A nanobody against a staphylococcal replication initiator

The target, a Staphylococcus protein containing a replication initiator A N-terminal domain, has this sequence: MGQPNTKHFVIDKILFEKEEYRSLSDGAKLTYGILDDYIKVAIDNKWIDQDGIYIWISSEQLGYILNKSNNTVSKIKKELEEVGLLKQKRVGRSQPNKLYIAEPTE

The starting nanobody, numbered sequentially along its chain: EVQLVESGGGLVQPGGSLRLSCAASGGTGNSRVTGWFRQAPGKEREFVAAIDTRDGVTAYADSVKGRFTISADNSKNTAYLQMNSLKPEDTAVYYCAKLHSAVQFDWGQGTLVTVSS

Co-folded model of the target and the binder:
């Protein structure tokens, strides 16, 4: 399984500066940075379709990465969706949702 | 807001080469991931290649790997698709797109590549 090959996550300052992103919890800001780092894993795996590039991991896998419960992960995803940083697409039975993340707008 | 303009298509013989360009203008010229798709007559649009302009990571569809090379010039907000060893099966309209965006992108007009004797 492809893994990010950096030692660090990058958290964009705009998540703390732009009014529409200031409502995000610390967990949501951290989660965004982790998902953004997974974009190169998505490219390596060709997780790309006509809707864009997506990260294709389960809520359980994301919860493991974040050390958070599935309920907390679900809440975080909703936070990110409400500010336009995440869209989810259901693929089918027993498959994870595709997670499309977007660059923050300045 | 963002305009993507594809160019460089044309008619070429099998085994030939073409270089496509995707010029971006507008407010999001620094979008991280740019990709190429193509659509042949009577077929669905398919992924061709993508590049993450931050670190140069690339991916290719299996059908073009080894023959096509995607690259980017960030100073010109332009991505390129170098297509070598072209086959009739590569005939299609080629589109570029920004792949790391929450905004649903509209496909442009594309650039036609025809590979024929």
């Amino acid at each position: 399984m492809g893994q990010p090959n950096t030692k660090h996550f990058v958290i964009d300052k705009i998540l703390f500066e732009k009014e529409e992103y200031r409502s995000l919890s610390d967990g949501a800001k951290l989660t965004y940075g982790i998902l953004d780092d997974y974009i190169k894993v998505a490219i390596d795996n060709k997780w790309i379709d006509q809707d864009g590039i997506y990260i294709w991991i389960s809520s359980e896998q994301l919860g493991y990465i974040l050390n958070k419960s599935n309920n907390t992960v679900s809440k975080i995803k909703k936070e990110l969706e409400e500010v336009g940083l995440l869209k989810q697409k259901r693929v089918g039975r027993s498959q994870p949702n595709k997670l499309y993340i977007a660059e923050p707008t300045e | 807001e963002v305009q993507l303009v594809e160019s460089g298509g044309g008619l070429v013989q099998p085994g030939g080469s073409l270089r496509l360009s995707c010029a971006a203008s507008g407010g999001t010229g620094n979008s991280r991931v740019t990709g190429w798709f193509r659509q042949a007559p009577g077929k669905e649009r398919e992924f061709v290649a993508a590049i993450d302009t931050r670190d140069g990571v690339t991916a290719y569809a299996d059908s073009v790997k080894g023959r096509f090379t995607i690259s980017a010039d960030n100073s010109k907000n332009t991505a390129y698709l170098q297509m070598n060893s072209l086959k009739p099966e590569d005939t299609a309209v080629y589109y570029c797109a920004k792949l790391h965006s929450a905004v649903q992108f509209d496909w442009g007009q594309g650039t036609l590549v025809t590979v024929s004797s």

The site spans three regions of the target. A helix carrying D36, K40 and I43 faces the binder's CDR1 and CDR2 loops. The stretch from K46 to I53 meets the framework and CDR3, which also runs beside target residues 101 to 103. All structures and binding outcomes here are computed, not measured.

The first design mutates S to D at position 31. In this model, that appears to leave the binder far worse at binding the target. The CDR1 serine only grazes target E103, and with aspartate the complex has no reliable placement. Repulsion between the two acids is a plausible cause.

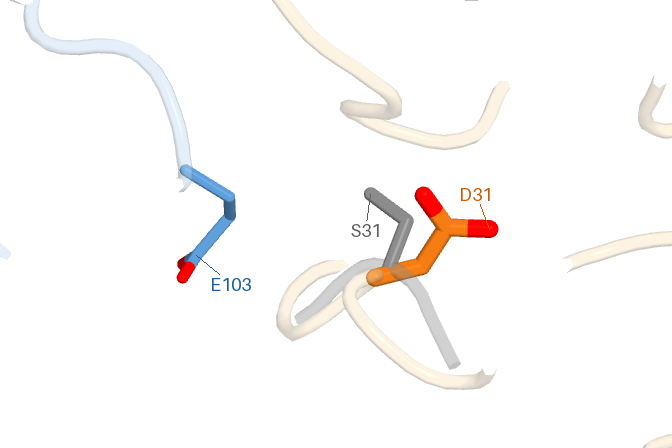
S to D at position 31 beside target E103, with the old side chain gray, the new one orange and the target blue. The close-ups each come from a single predicted structure, whose polar contacts are dashed; only those that persist from model to model count as bonds in the text.

When R to K at position 54 is introduced into the running best, still the starting sequence, predicted binding holds steady. The CDR2 arginine forms a salt bridge with target D36, while lysine makes no lasting contact. Binder H100 gains a hydrogen bond to D36, which may compensate.

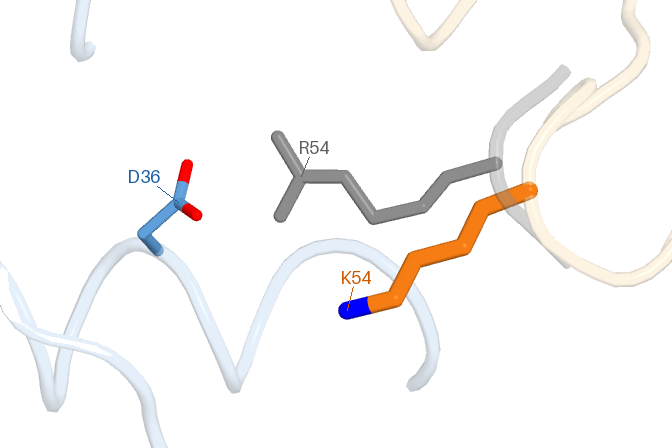
R to K at position 54, with target D36.

All told, the variant with R to G at position 32 is predicted to bind much more weakly. This CDR1 arginine pairs with target D36, hydrogen-bonds to its backbone, rests on I39 and uses its own backbone to bond with E103. Glycine leaves docking uncertain, probably because it removes the side chain and loosens the loop.

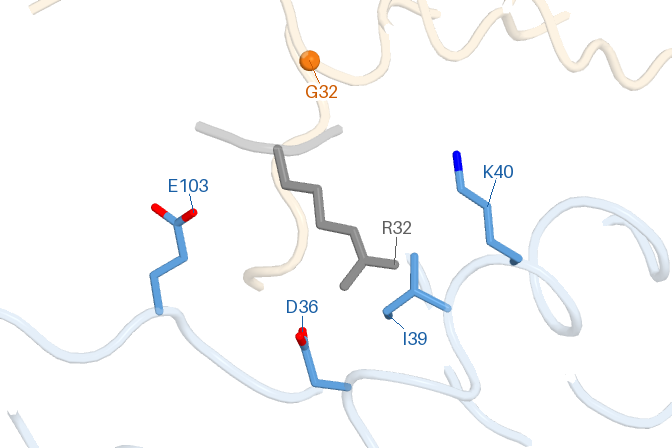
R to G at position 32, with target D36, I39, K40 and E103.

Here is the call for L to V at position 99, S to T at 101 and A to D at 102: predicted binding is down. Binder L99 lies against target I48 and I53 and shares a backbone hydrogen bond with I53, while the other two barely reach the target. No dependable complex emerges, and these CDR3 mutations cannot be judged separately.

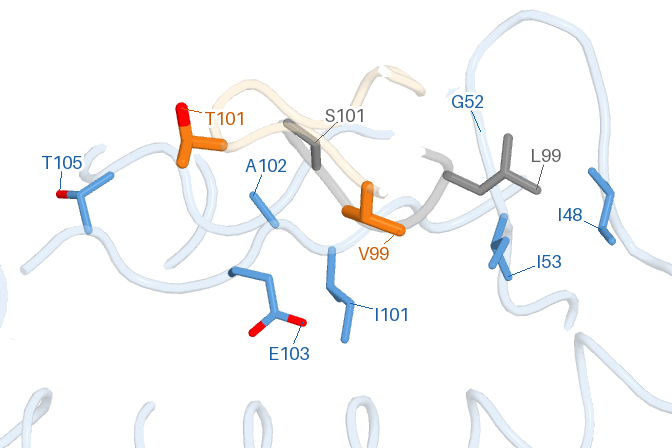
L to V at position 99 and S to T at 101, with target I48, I53 and E103 among others.

With R to A at position 32, A to V at 50 and L to Y at 99, modelled recognition is poorer than in the running best. Binder A50 only brushes target I48, but the other two mutations replace well-connected residues, which may be why the binder finds no settled position.

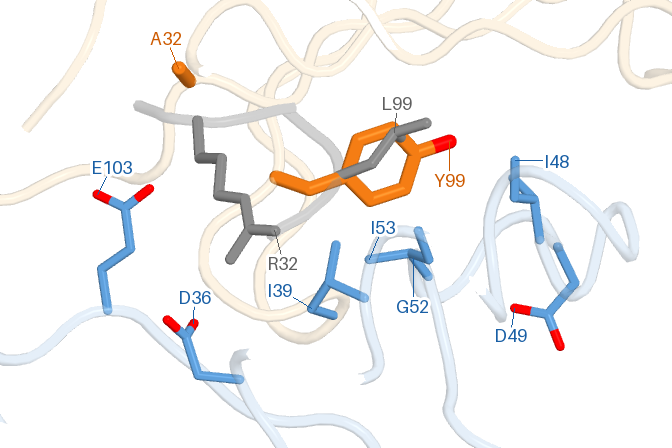
L to Y at position 99 and R to A at 32, laid onto the earlier design's pose, with target D36, I53 and neighbors.

Introduced into the running best, T to V at position 58 produces no net change in predicted binding. This CDR2 residue skims target I43 and D44 before, and only I43 after. Binder H100 picks up a backbone hydrogen bond with target E103, without evident benefit.

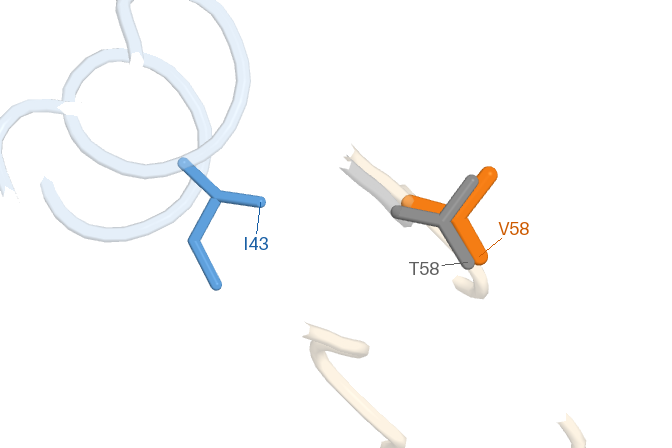
T to V at position 58, with target I43.

In this model, S to E at position 31 appears to leave the binder far worse at binding. As with aspartate, a light touch on target E103 gives way to uncertain docking. Two acids of different lengths behaving alike suggests that charge is the problem.

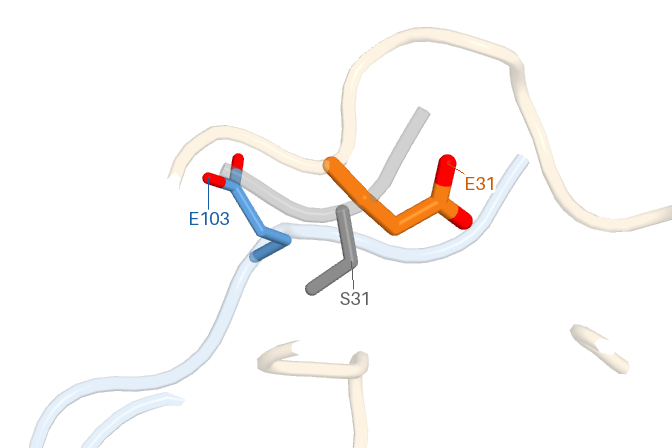
S to E at position 31, with target E103.

When L to Y at position 99, S to D at 101 and A to L at 102 enter the running best, predicted binding declines sharply. There is no trustworthy complex to inspect. Tyrosine may fit poorly where leucine meets target I48 and I53, but either companion mutation could be responsible.

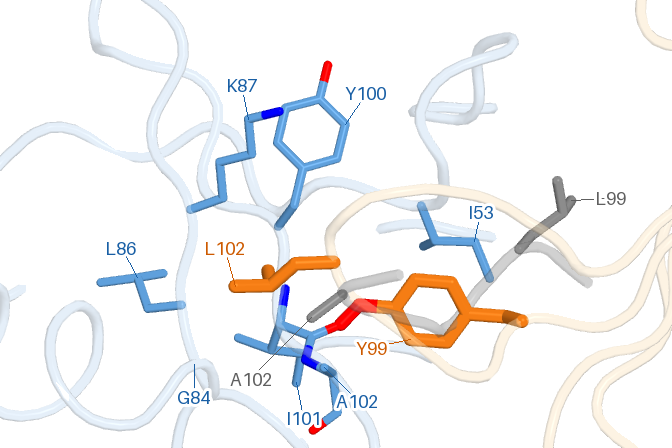
L to Y at position 99 and A to L at 102, with target I53, G84, Y100 and neighbors.

The variant with R to P at position 54 is predicted to bind no differently. Proline gives up the salt bridge to target D36 and makes no stable contact instead. That bridge looks dispensable, perhaps because binder R32 also pairs with D36.

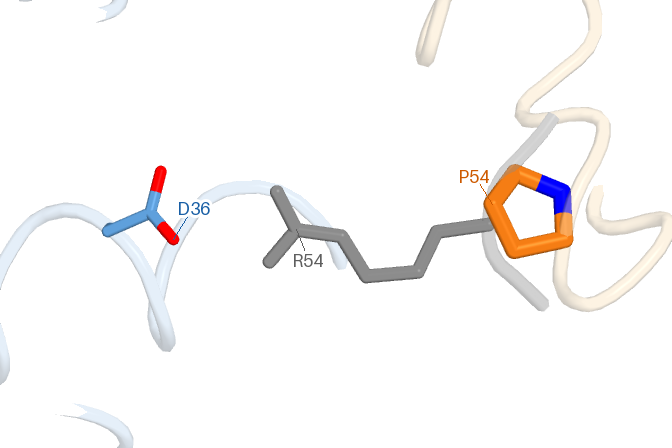
R to P at position 54, with target D36.

The call for R to Y at position 32 is that modelled binding is flat. Tyrosine loses the salt bridge but hydrogen-bonds to target D36 and lies against E103. Binder D52 gains a salt bridge with target K40, though binder R54 now sits near that like charge, and binder D52 and V57 leave target I43. Set beside glycine, this suggests that a large side chain able to bond with D36 matters more than positive charge.

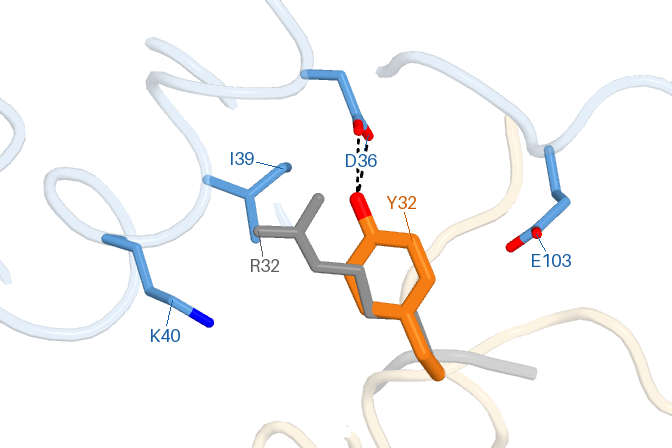
R to Y at position 32, with target D36, I39, K40 and E103.

With D to E at position 55, predicted recognition is improved, and this becomes the running best. The longer CDR2 side chain rests against target K40 instead of forming a salt bridge with it. Binder D52 leaves target I43, while binder V103 in CDR3 settles onto target L86 and Y100. The gain may come from that distant nonpolar packing.

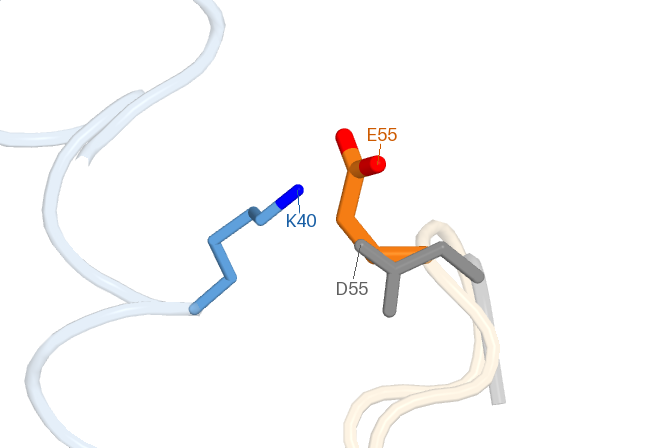
D to E at position 55, with target K40.

Introduced into this running best, E to L at position 55, L to D at 99 and V to T at 103 produce a large loss in predicted binding, with no credible docking. Binder E55 loses its charge beside target K40. The other two mutations put polar groups where nonpolar ones met target I53, L86, K87 and Y100, and burying those groups is likely costly.

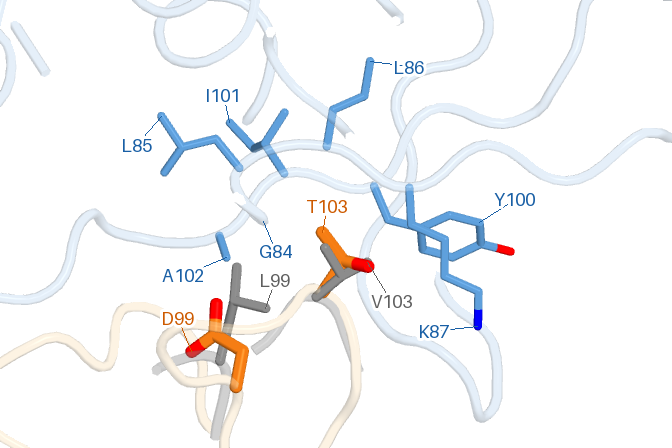
V to T at position 103 and L to D at 99, with target L86, K87, Y100 and neighbors.

In this model, H to S at position 100 appears to leave the binder better at binding, so it is carried forward alongside E55. Histidine by now hardly reaches target E103, whereas serine forms a backbone-to-backbone hydrogen bond with it. A smaller side chain may let the chains lie closer, though the same bond brought no gain in the position 58 design.

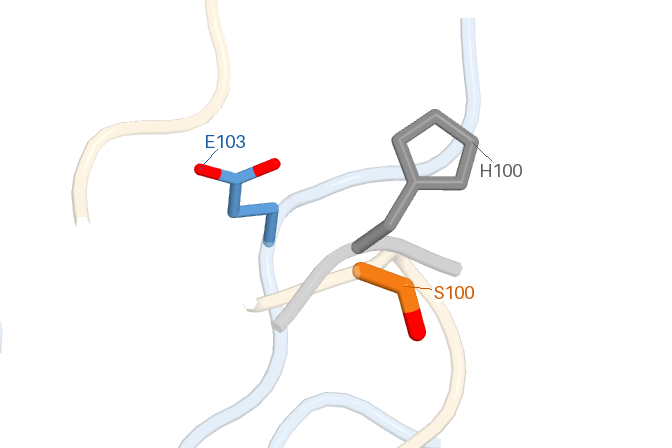
H to S at position 100, with target E103.

When R to Y at position 32, R to Y at 54 and S to P at 101 are introduced, predicted binding declines steeply and placement becomes unreliable. Each arginine has been replaceable alone, but here both salt bridges to target D36 go at once. Proline also removes a backbone hydrogen-bond donor where binder S101 touched target T105. Either could matter.

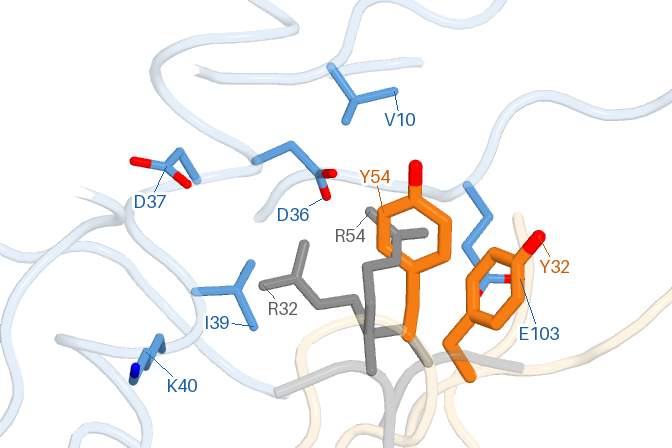
R to Y at positions 32 and 54, with target D36, K40, E103 and neighbors.

All told, the variant with A to R at position 59, L to Y at 99 and S to K at 100 is expected to bind far more weakly. Larger side chains replace binder residues that sit against target I43, I53 and E103. Crowding is plausible, but without a convincing complex the cause stays open.

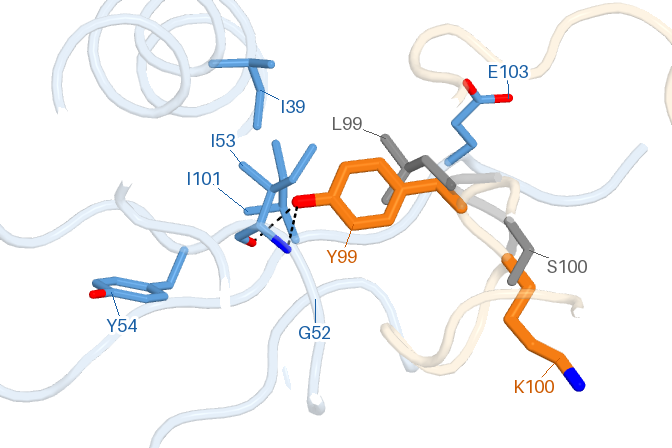
L to Y at position 99 and S to K at 100, with target I53, E103 and neighbors.

Here is the call for T to R at position 28, A to V at 50 and S to Y at 100: predicted binding is far down. Valine fits more closely against target I43 and I48, and binder D52 returns to I43. However, position 28 loses target E106, tyrosine loses the backbone bond to E103, and binder F37 and L99 leave target Q50 and E103 respectively. The losses seem to outweigh the added packing.

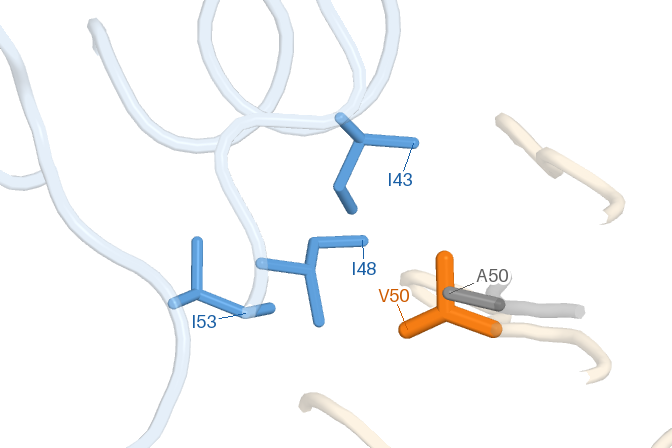
A to V at position 50, with target I43, I48 and I53.

With R to D at position 32, R to I at 54 and F to L at 105, modelled recognition is much poorer than in the running best. Both salt bridges to target D36 vanish, and leucine touches target D51 instead of phenylalanine's I48 and G52. CDR3 also loses contacts with target Y100, E103 and T105. An acid near D36 and E103 is a likely liability, though it is not tested alone.

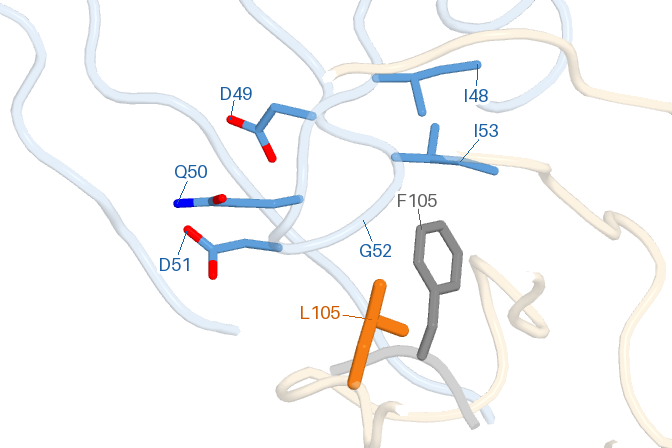
F to L at position 105, with target I48 through I53.

Introduced into the running best, S to R at position 31 produces no net change in predicted binding. Arginine, like serine, only grazes target E103 and forms no salt bridge. Its tolerance supports the idea that the acids suffered from charge rather than size.

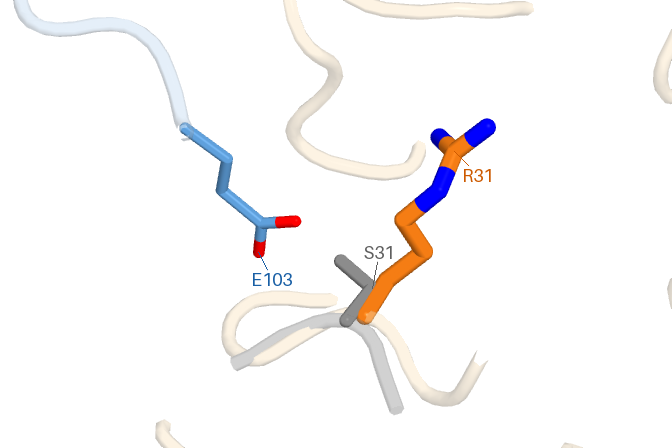
S to R at position 31, with target E103.

In this model, V to I at position 57, A to P at 102 and Q to G at 104 appear to leave the binder better at binding, and all three are kept. Isoleucine adds target K40 to valine's contact with I43, proline settles against target G84, and glycine, like glutamine, barely meets target D51. Binder S101 trades its contact with target T105 for hydrogen bonds to Y21 and the E103 backbone, and binder V103 gains a backbone bond with target G84. Proline's stiffness and glycine's flexibility may reshape CDR3, but no single mutation can take the credit.

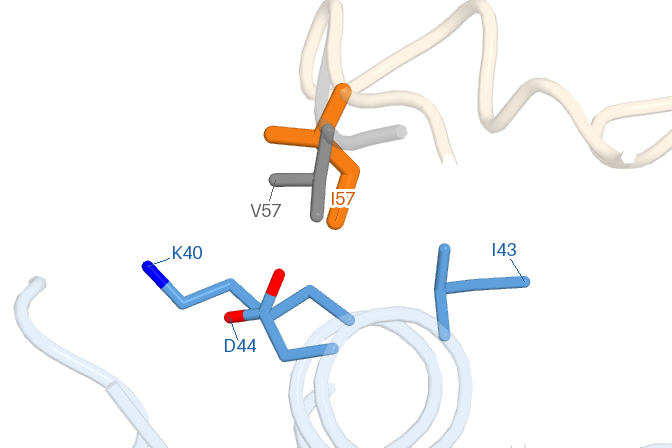
V to I at position 57, with target K40, I43 and D44.

That design is the overall best. It carries E55, I57, S100, P102 and G104, and is predicted to bind far better than the start, with a confidently modelled interface: EVQLVESGGGLVQPGGSLRLSCAASGGTGNSRVTGWFRQAPGKEREFVAAIDTREGITAYADSVKGRFTISADNSKNTAYLQMNSLKPEDTAVYYCAKLSSPVGFDWGQGTLVTVSS

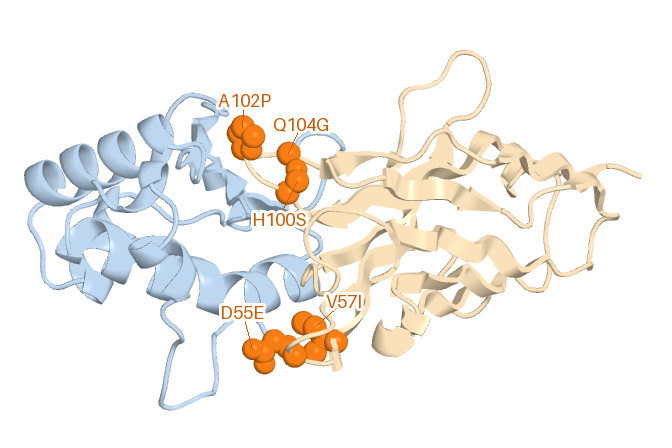
The final complex, with the target pale blue, the binder pale orange and side chains that differ from the start as orange spheres.

For this target, the predictions favor a large hydrogen-bonding side chain at binder position 32, arginine or tyrosine, reaching target D36. Position 54 is permissive while R32 remains. Along the same helix, they favor glutamate at 55 against target K40, with nonpolar residues at 57 and 59 covering I43. Framework residues F37, F47 and W107 lie on target residues 48 to 50, and binder Y60 and D62 hold target K46.

In CDR3, the favored arrangement has nonpolar L99 and F105 on target I53, V103 on target L86 and Y100, and small serines at 100 and 101 whose backbones bond with target E103. P102 and G104 are favored as part of a set with I57. The predictions argue against acids at position 31 and glycine at 32. More tentatively, since these changes only come in combinations, they also argue against replacing L99, putting bulk at 100 or removing both arginines that face target D36.